Reading antibody edits against the STAS-like domain-containing protein from Limosilactobacillus

Target sequence, possibly one domain of the full protein: MKKIIVKDLIKSDSATSPEKAEPLYNALVESVNNEEKVSVDFSNLVTITTAFFNSSIGKLYSTYSADTLNKFIKLDGKTLTTLQFDKLKLVMQNAKSKLSENDIQEEID
Starting antibody, heavy chain (HC) then light chain (LC), each numbered sequentially: VH: EVQLEESGGGLVTPGGSLRLSCAASGYYFNLFDKSWVRQTPEKRLEWVAFINFDGSEKSYPDTVKGRFTISRDDAKNTLYLQMSSLQSEDTAMYYCTREDRILIDYWGRGTTLTVSS VL: QAVVTQESALTTSPGETVTLTCRSSTGAVTDAHYANWVQEKPDHLFTGLIGAKGRKAAGVPVRFSGSLIGGKAALTITGAQTEDEAIYFCALLLNDRWVFGGGTKLTVL

Predicted structure:
């Protein structure tokens, strides 16, 4: 199984913007289209925002079903802090509507 | 739309074995903790098994520990409950459930297990 | 063993406010017990309503709220409606085990 280390892929420990999310999104689209299984490792990121999650992973729902994503993409949740993991879950639950950072902060607080 | 659908229930004699399945769809399966909960003929709800999102943690109440095994296959979006040494007290409707940040939010429609001579 | 106790039955009318309670034999219910509320409607239709710290499941009407009152978990329905007639179970996380109450049958006349 191919492994994507997000810190290495974006060359930063700050996963903060849609622009930084694009390399991860493109890599995941490539893997799904090629029917290749991939795992995503979030280790050693100082910050991960909802904008990053929406633009890298949430955006996949515009093209693929949850069942297709489950088959090919393993998001390694153990490499996230509790807060980061909760942000990811909210993004994946609400992918069609795309949550703002304020919406997620209110849910978590 | 999130859907959970249990299957594999039936009639079993005491001491028998059975495997329940729960097919999940409409959400990203491998981020969520899962449980099995049963409703007895007396209408009481009893938790019977838990598995966390990556399968690294499993737990059971003492009443089923050693007899029941929960597992998950994330590639198939499927949760399993392997049951052995079944007893009459295991007769119940079995539901698979999803947990999200310690909220049991989605339940299947259940599958019936009857343990009878 | 820990026992979780609920009223066996309550009756209310449309538009009324009703509160269901959930008590633990082990002592006062706190946020560390992660009180959950689940609704059962006819033909074994179970729906999660309220989770830890009163967090609402997606799509739950605003009239439902969860709180802690006097050492008990409480489900309050503000302005009950006829479709709220159901059995309501609470669950507490006690020593890492979900323990369910016996359920409260709510009748709305």
């Amino acid at each position: 199984m191919k492994k994507i280390i997000v810190k290495d892929l974006i060359k930063s420990d700050s996963a903060t913007s849609p622009e930084k999310a694009e390399p991860l999104y493109n890599a995941l689209v490539e893997s799904v289209n090629n029917e290749e299984k991939v795992s995503v490792d979030f280790s050693n990121l100082v910050t991960i925002t909802t904008a990053f999650f929406n633009s890298s992973i949430g955006k996949l729902y515009s093209t693929y079903s949850a069942d297709t994503l489950n088959k090919f993409i393993k998001l390694d949740g153990k490499t996230l802090t509790t807060l980061q993991f909760d942000k990811l879950k909210l993004v994946m639950q609400n992918a069609k509507s795309k949550l703002s950072e304020n919406d997620i902060q209110e849910e978590i607080d | 739309e999130v859907q959970l659908e249990e299957s594999g229930g039936g009639l079993v004699t005491p001491g028998g074995s059975l495997r329940l399945s729960c097919a999940a769809s409409g959400y990203y399966f491998n981020l969520f903790d899962k449980s099995w909960v049963r409703q007895t003929p007396e209408k009481r709800l009893e938790w019977v098994a838990f598995i966390n999102f990556d399968g690294s943690e499993k737990s059971y109440p003492d009443t089923v520990k050693g007899r029941f095994t929960i597992s998950r296959d994330d590639a198939k979006n499927t949760l399993y409950l392997q049951m052995s040494s079944l007893q009459s007290e295991d007769t119940a409707m079995y539901y698979c459930t999803r947990e999200d940040r310690i909220l049991i939010d989605y339940w299947g429609r259940g599958t019936t297990l009857t343990v009878s001579s | 063993q820990a026992v979780v106790t609920q009223e066996s039955a309550l009756t209310t009318s449309p538009g009324e406010t009703v509160t269901l309670t959930c008590r633990s034999s082990t002592g006062a219910v706190t946020d560390a017990h992660y009180a959950n509320w689940v609704q059962e409607k006819p033909d074994h239709l179970f729906t999660g309503l309220i989770g830890a710290k009163g967090r609402k499941a997606a799509g739950v009407p605003v009239r439902f709220s969860g709180s802690l009152i006097g050492g008990k978990a409480a489900l309050t329905i503000t302005g009950a409606q006829t479709e709220d007639e159901a059995i309501y179970f609470c669950a507490l996380l006690l020593n890492d085990r979900w323990v369910f109450g016996g359920g409260t049958k709510l009748t709305v006349l």

Every structure and every effect on binding described here is computed by a prediction model, a reasonable guess at best, and none of it has been measured.

1. The first template is the starting antibody. The mutant carries HC Y27R + L31W + D54Y. In the first CDR of HC, Y27 makes a backbone hydrogen bond to target N70, and L31 packs against target L75, F85, L88 and M92. In the second CDR, D54 only grazes target K78. Is the Y27R + L31W + D54Y mutant a poorer binder of the target than the template?
Result: Yes, a poorer binder is predicted, by a plain margin, so the template stays. The model gives no reliable placement for the new side chains. Perhaps tryptophan is too large for the space leucine fills, but three edits arrive together and none can be blamed alone.

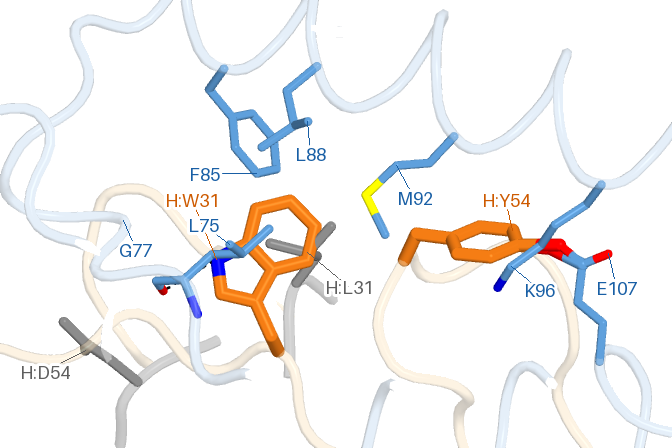
Close-up of HC L31W and D54Y near target L75, F85, L88 and M92, with the old side chain in gray, the new one in orange and the target's residues in blue. These views use one predicted model apiece and draw its polar contacts as dashes; a bond that most other predictions lack is treated as absent in the text.

2. Now a single edit, HC R101M, in the third CDR. In the template, R101 packs against target D86, a residue of opposite charge. Describe how the R101M mutant binds the target compared with the template.
Result: It is predicted to bind far more tightly, and R101M is carried forward. M101 packs on target K78, T82 and F85, and the whole pose shifts: HC F32 gains F85 and K89, while HC Y28 gives up L69 and L75. A likely reason is that an uncharged, greasy side chain suits F85 better than arginine does. Since this edit is alone, the gain belongs to it.

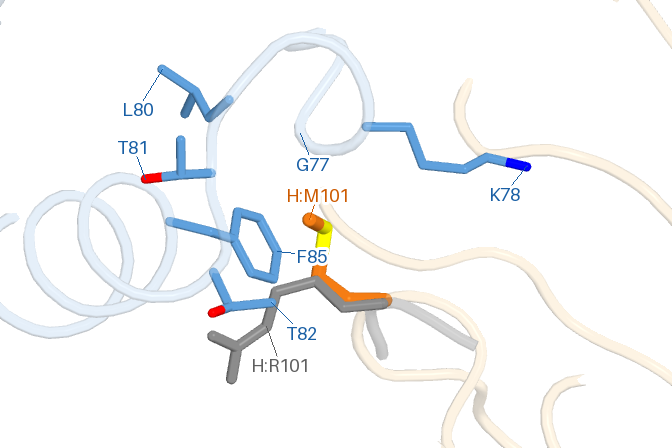
Close-up of HC R101M beside target K78, T82 and F85, with the old binder laid onto the new pose.

3. The next mutant joins HC D33Y + F53I. In the template, D33 in the first CDR forms a salt bridge with target K78, and F53 in the second CDR packs on target K74, L75 and D76. Is binding to the target diminished in the D33Y + F53I mutant?
Result: Yes, severely diminished, according to the prediction; the template is unchanged. The new side chains have no dependable position. Tyrosine cannot replace aspartate's negative charge opposite K78, which probably hurts, though the share owed to F53I remains unknown.

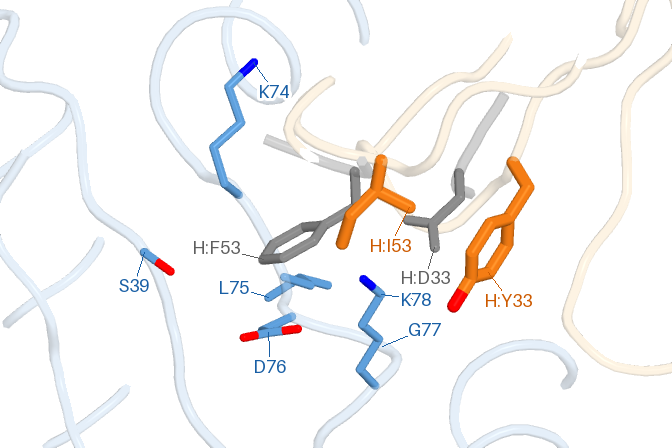
Close-up of HC D33Y and F53I near target K74, L75, D76 and K78.

4. Consider HC L31G + F50Y + F53Y. L31 packs on target L75, F85, L88, K89 and M92. F50, in the second CDR, has no lasting contact with the target, and F53 lies on target K74, L75 and D76. Can I order L31G + F50Y + F53Y without worrying about losing binding?
Result: No, binding likely drops, and by a large amount; the template is kept. No trustworthy interface can be drawn for this mutant. Glycine has no side chain with which to cover the greasy patch under L31, a plausible cause, but the two tyrosines are not tested separately.

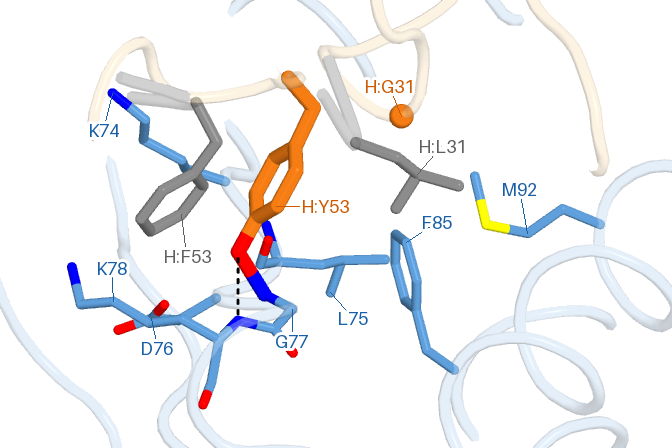
Close-up of HC L31G and F53Y near target L75, D76, F85 and M92.

5. Another single edit: HC I102Y, next door to M101 in the third CDR. In the template, I102 makes no steady contact with the target. Does the I102Y mutant outperform the template at binding?
Result: No, it is predicted to underperform badly, and I102 stays. The model cannot settle on a pose, and the old contacts do not explain so large a loss. The lesson is modest: a residue that touches little can still matter to the prediction.

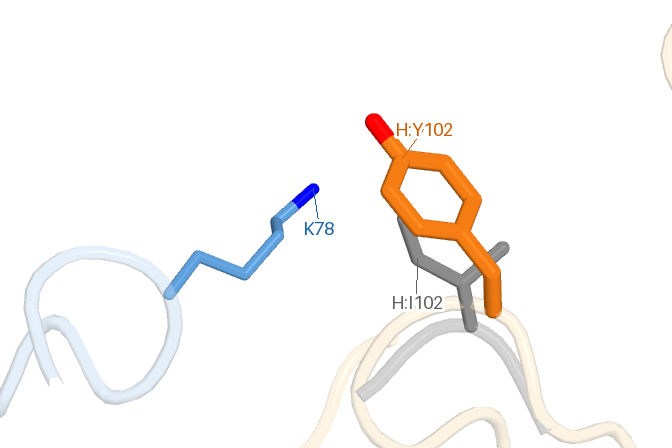
Close-up of HC I102Y near target K78, with the mutant laid onto the template's pose.

6. Here the mutant is HC Y28D + D54Y. Y28, in the first CDR, packs on target M92; D54, in the second, now packs on target M1 and K74. Does Y28D + D54Y render the binder less effective at binding the target?
Result: Yes, far less effective by prediction, so neither edit is kept. The new contacts cannot be read with any assurance. Both edits work against the local chemistry: one puts a charge where an aromatic ring met methionine, and the other removes a negative charge near a lysine. Which matters more is open.

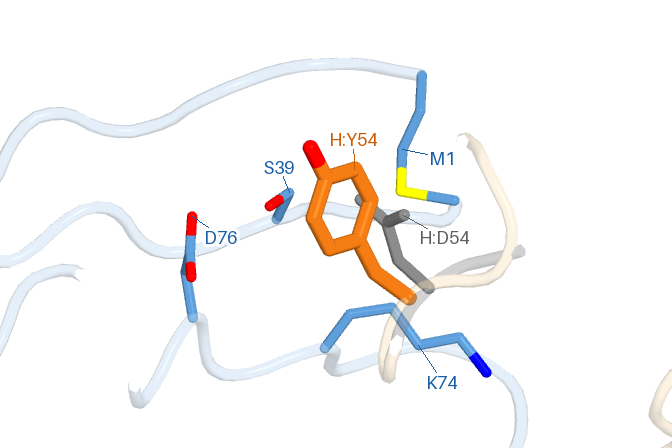
Close-up of HC D54Y near target M1, K74 and D76, with the mutant laid onto the template's pose.

7. Take HC N30T + M101I. N30, in the first CDR, packs on target N70 and hydrogen-bonds to the backbone of target I73. M101 packs on target K78, T82 and F85. Is the N30T + M101I mutant a poorer binder of the target than the template?
Result: No, it is predicted to be a better binder, and both edits join the template. T30 keeps N70 but loses the bond to I73; I101 keeps T82 and F85 and trades K78 for G77. Position 101 stays greasy, which fits its surroundings, though the pair cannot be separated.

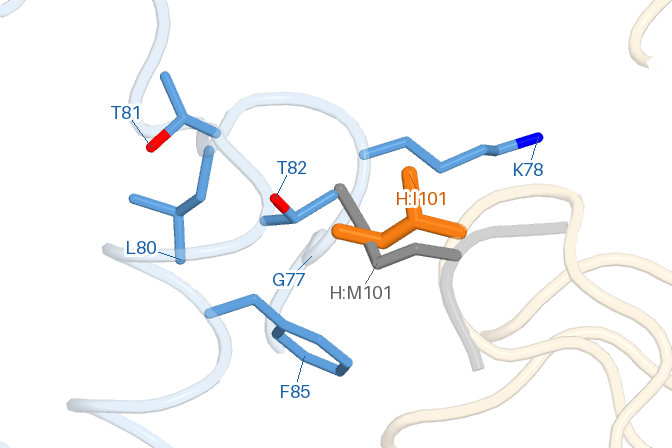
Close-up of HC M101I beside target G77, K78, T82 and F85.

8. The mutant is HC D100F + I102V, both in the third CDR. D100 packs on target F85 and forms a salt bridge with target K89, while sitting close to the like-charged D86. I102 just brushes target K78. Describe how the D100F + I102V mutant binds the target compared with the template.
Result: It is predicted to bind much more weakly, and the template holds. F100 still packs on F85, but the salt bridge to K89 is gone, the likeliest cost. V102 has no steady contact, and HC F32 also leaves K89. The two edits remain tangled.

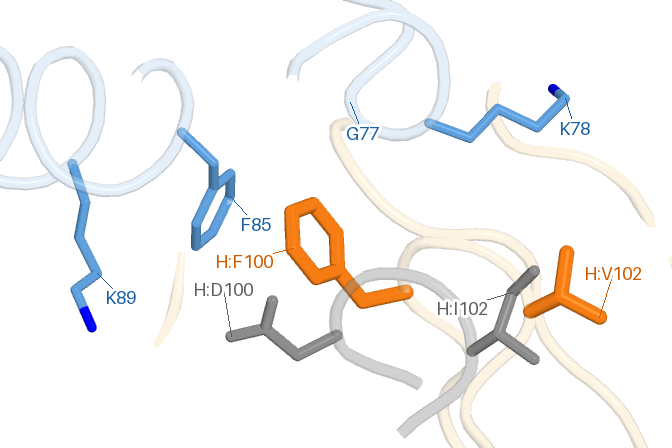
Close-up of HC D100F and I102V near target K78, F85 and K89.

9. Next comes HC F29M + S56E. F29 is in the first CDR and S56 in the second, and neither has a steady contact with the target in the template. Is binding to the target diminished in the F29M + S56E mutant?
Result: No; it is predicted to be enhanced, and both edits are carried forward. E56 now packs on target M1, perhaps because glutamate is longer than serine. M29 still touches nothing steadily. Elsewhere HC Y28 gains target A66 and HC D74 gains target N70. The credit cannot be divided.

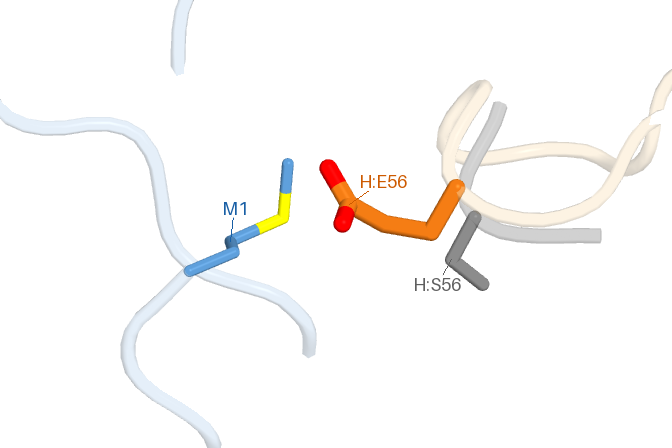
Close-up of HC S56E near target M1.

10. Three edits fall in the first CDR: HC G26A + Y28I + T30L. G26 barely reaches target Q93, Y28 packs on target Y61, A66, N70, M92 and K96, and T30 packs on target N70. Can I order G26A + Y28I + T30L without worrying about losing binding?
Result: No, binding likely drops, and steeply; the template remains. I28 holds only M92 and K96, and L30 turns from N70 to M92. HC I101 also loses G77 and T82. Isoleucine is smaller than tyrosine and has no ring, so it probably covers less of this surface, but the edits share the blame.

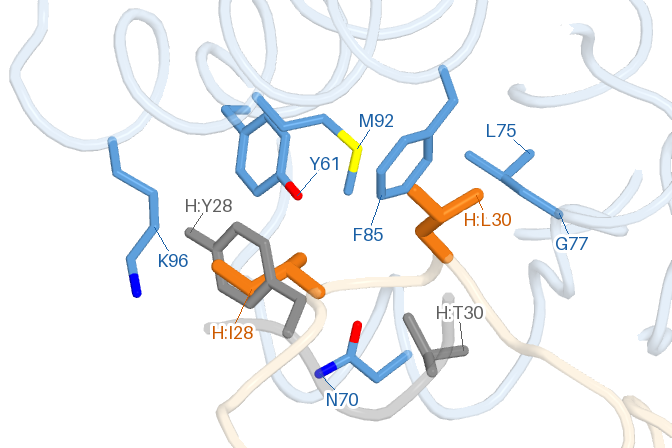
Close-up of HC Y28I and T30L near target Y61, N70, M92 and K96.

11. Now HC G26Q + F53W + I102P. G26 has its faint contact with target Q93, F53 packs on target K74, L75 and D76, and I102 packs on target K78. Does the G26Q + F53W + I102P mutant outperform the template at binding?
Result: No, it is predicted to underperform by a wide margin, and is set aside. W53 keeps its neighbors and adds target S39, and LC R55 gains a salt bridge with target D86. Against that, P102 loses K78 and HC I101 loses T82. The contacts do not clearly account for the size of the drop.

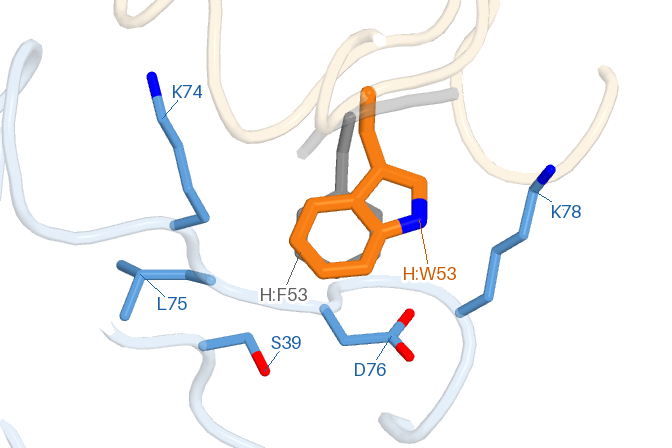
Close-up of HC F53W near target S39, K74, L75 and D76.

12. The mutant is HC T30G + I101P + I102Y. T30 packs on target N70, I101 on target G77, T82 and F85, and I102 on target K78. Does T30G + I101P + I102Y render the binder less effective at binding the target?
Result: No, more effective, the model predicts, and all three edits enter the template. G30 makes a backbone-to-backbone hydrogen bond with target L75. P101 packs on G77, K78 and F85, and Y102 stays on K78. The side chain of HC Y28 now hydrogen-bonds to the backbone of target L69 and I73. I102Y fared badly alone beside M101, so its effect seems to depend on its companions.

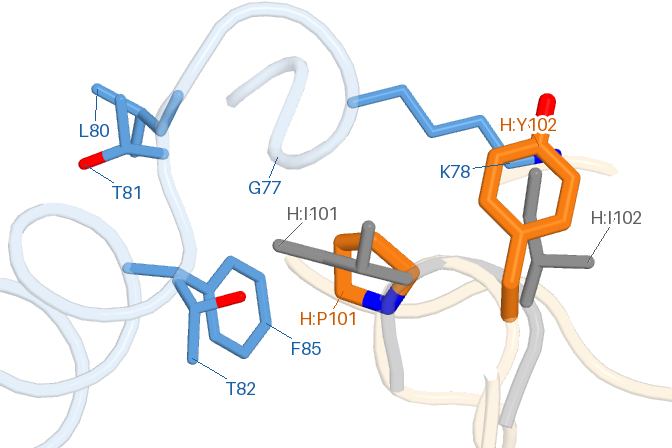
Close-up of HC I101P and I102Y beside target G77, K78, T82 and F85.

13. Back in the first CDR, the mutant is HC Y27N + G30L. Y27 hardly meets target K96, while G30 holds its backbone hydrogen bond with target L75. Is the Y27N + G30L mutant a poorer binder of the target than the template?
Result: Yes, a much poorer binder is predicted, and the template stands. N27 makes only faint contacts. L30 packs on target N70, but the bond to L75 is lost, and HC Y28 lets go of L69 and N70. Leucine's bulk may crowd the loop, though Y27N could contribute.

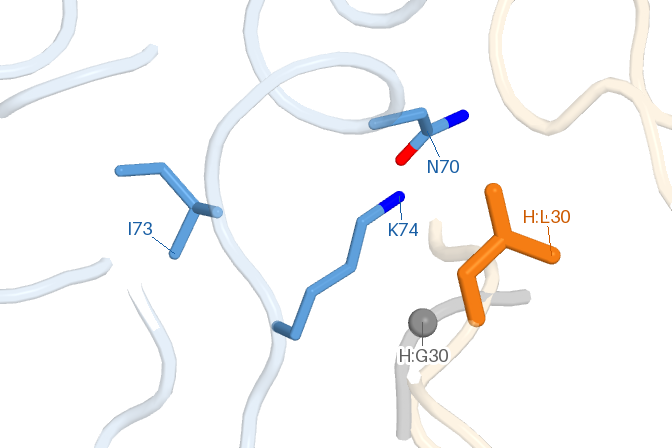
Close-up of HC G30L near target N70, I73 and K74.

14. This mutant is HC L31N + D54V. L31 packs on target L75, F85, L88 and K89, and D54 packs on target M1 and K74. Describe how the L31N + D54V mutant binds the target compared with the template.
Result: It is predicted to bind far more weakly, so neither edit is kept. The antibody sits differently on the target. N31 hydrogen-bonds to the backbone of I73 and L75 and packs on K74, while V54 packs on F85. Polar asparagine probably cannot repay the greasy contacts leucine made, but D54V changes at the same time.

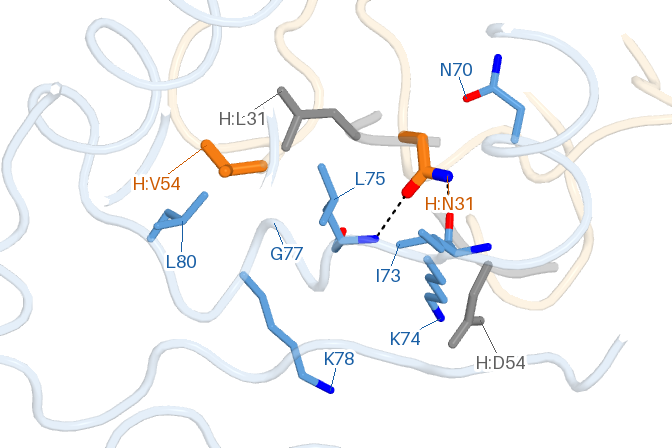
Close-up of HC L31N and D54V near target I73, K74, L75 and K78.

15. Consider HC Y28F + L31G. The side chain of Y28 hydrogen-bonds to the backbone of target L69 and I73 and packs on L69, N70, L75 and M92; L31 packs on target L75, F85, L88 and K89. Is binding to the target diminished in the Y28F + L31G mutant?
Result: Yes, diminished, by a plain margin in the prediction, and the template is retained. F28 lacks the hydroxyl, and its hydrogen bonds go with it; it packs on Y61, M92, Q93 and K96 instead. G31 scarcely meets L75. Both losses probably count, in unknown proportion.

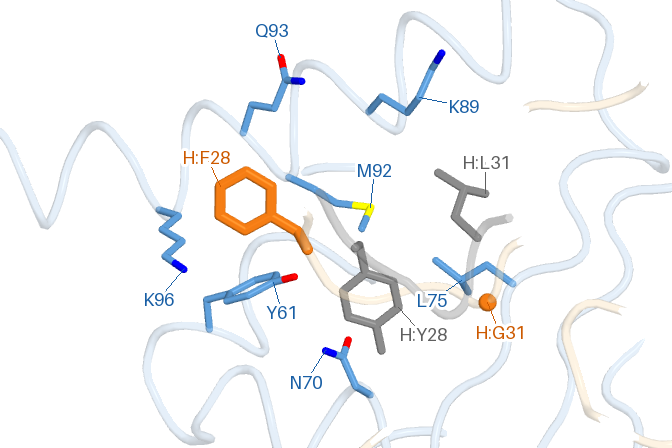
Close-up of HC Y28F and L31G near target N70, L75, K89 and M92.

No mutant follows, so the best design is the template set in paragraph 12. Relative to the start it carries HC F29M + N30G + S56E + R101P + I102Y, and it is predicted to bind far better than the starting antibody.

Final antibody, HC then LC: VH: EVQLEESGGGLVTPGGSLRLSCAASGYYMGLFDKSWVRQTPEKRLEWVAFINFDGEEKSYPDTVKGRFTISRDDAKNTLYLQMSSLQSEDTAMYYCTREDPYLIDYWGRGTTLTVSS VL: QAVVTQESALTTSPGETVTLTCRSSTGAVTDAHYANWVQEKPDHLFTGLIGAKGRKAAGVPVRFSGSLIGGKAALTITGAQTEDEAIYFCALLLNDRWVFGGGTKLTVL

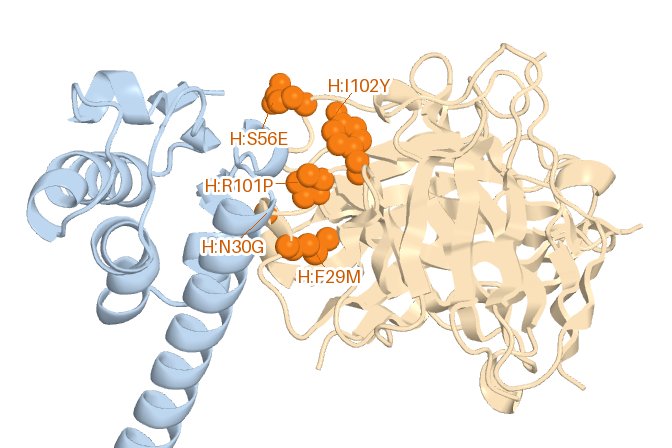
The whole final complex, with the target in pale blue, the antibody in pale orange and the side chains that differ from the start as orange spheres.

What does this target want from a binder? The predictions favor a greasy center with charges placed around it. HC L31 covers target L75, F85 and L88, and every mutant replacing it, with tryptophan, glycine or asparagine, is predicted to lose, though always in company with other edits. HC Y28 appears to need both its ring and its hydroxyl: aspartate, isoleucine and phenylalanine all appear in losing mutants. HC F53 rests on K74, L75 and D76, and no replacement tried there comes out ahead. At HC 101, an uncharged side chain is favored over arginine; methionine shows this alone, while isoleucine and proline succeed within groups.

The target's lysines call for acids. HC D33 pairs with K78 and HC D100 with K89, and the mutants that remove either are predicted to fall far behind. HC D54, near K74, is best left alone on the present evidence, and HC E56, reaching M1, belongs to a favored pair. At HC 30, small residues are favored and leucine is to be avoided. Tyrosine at HC 102 is favored only alongside G30 and P101, a reminder to judge an edit in the template that will carry it.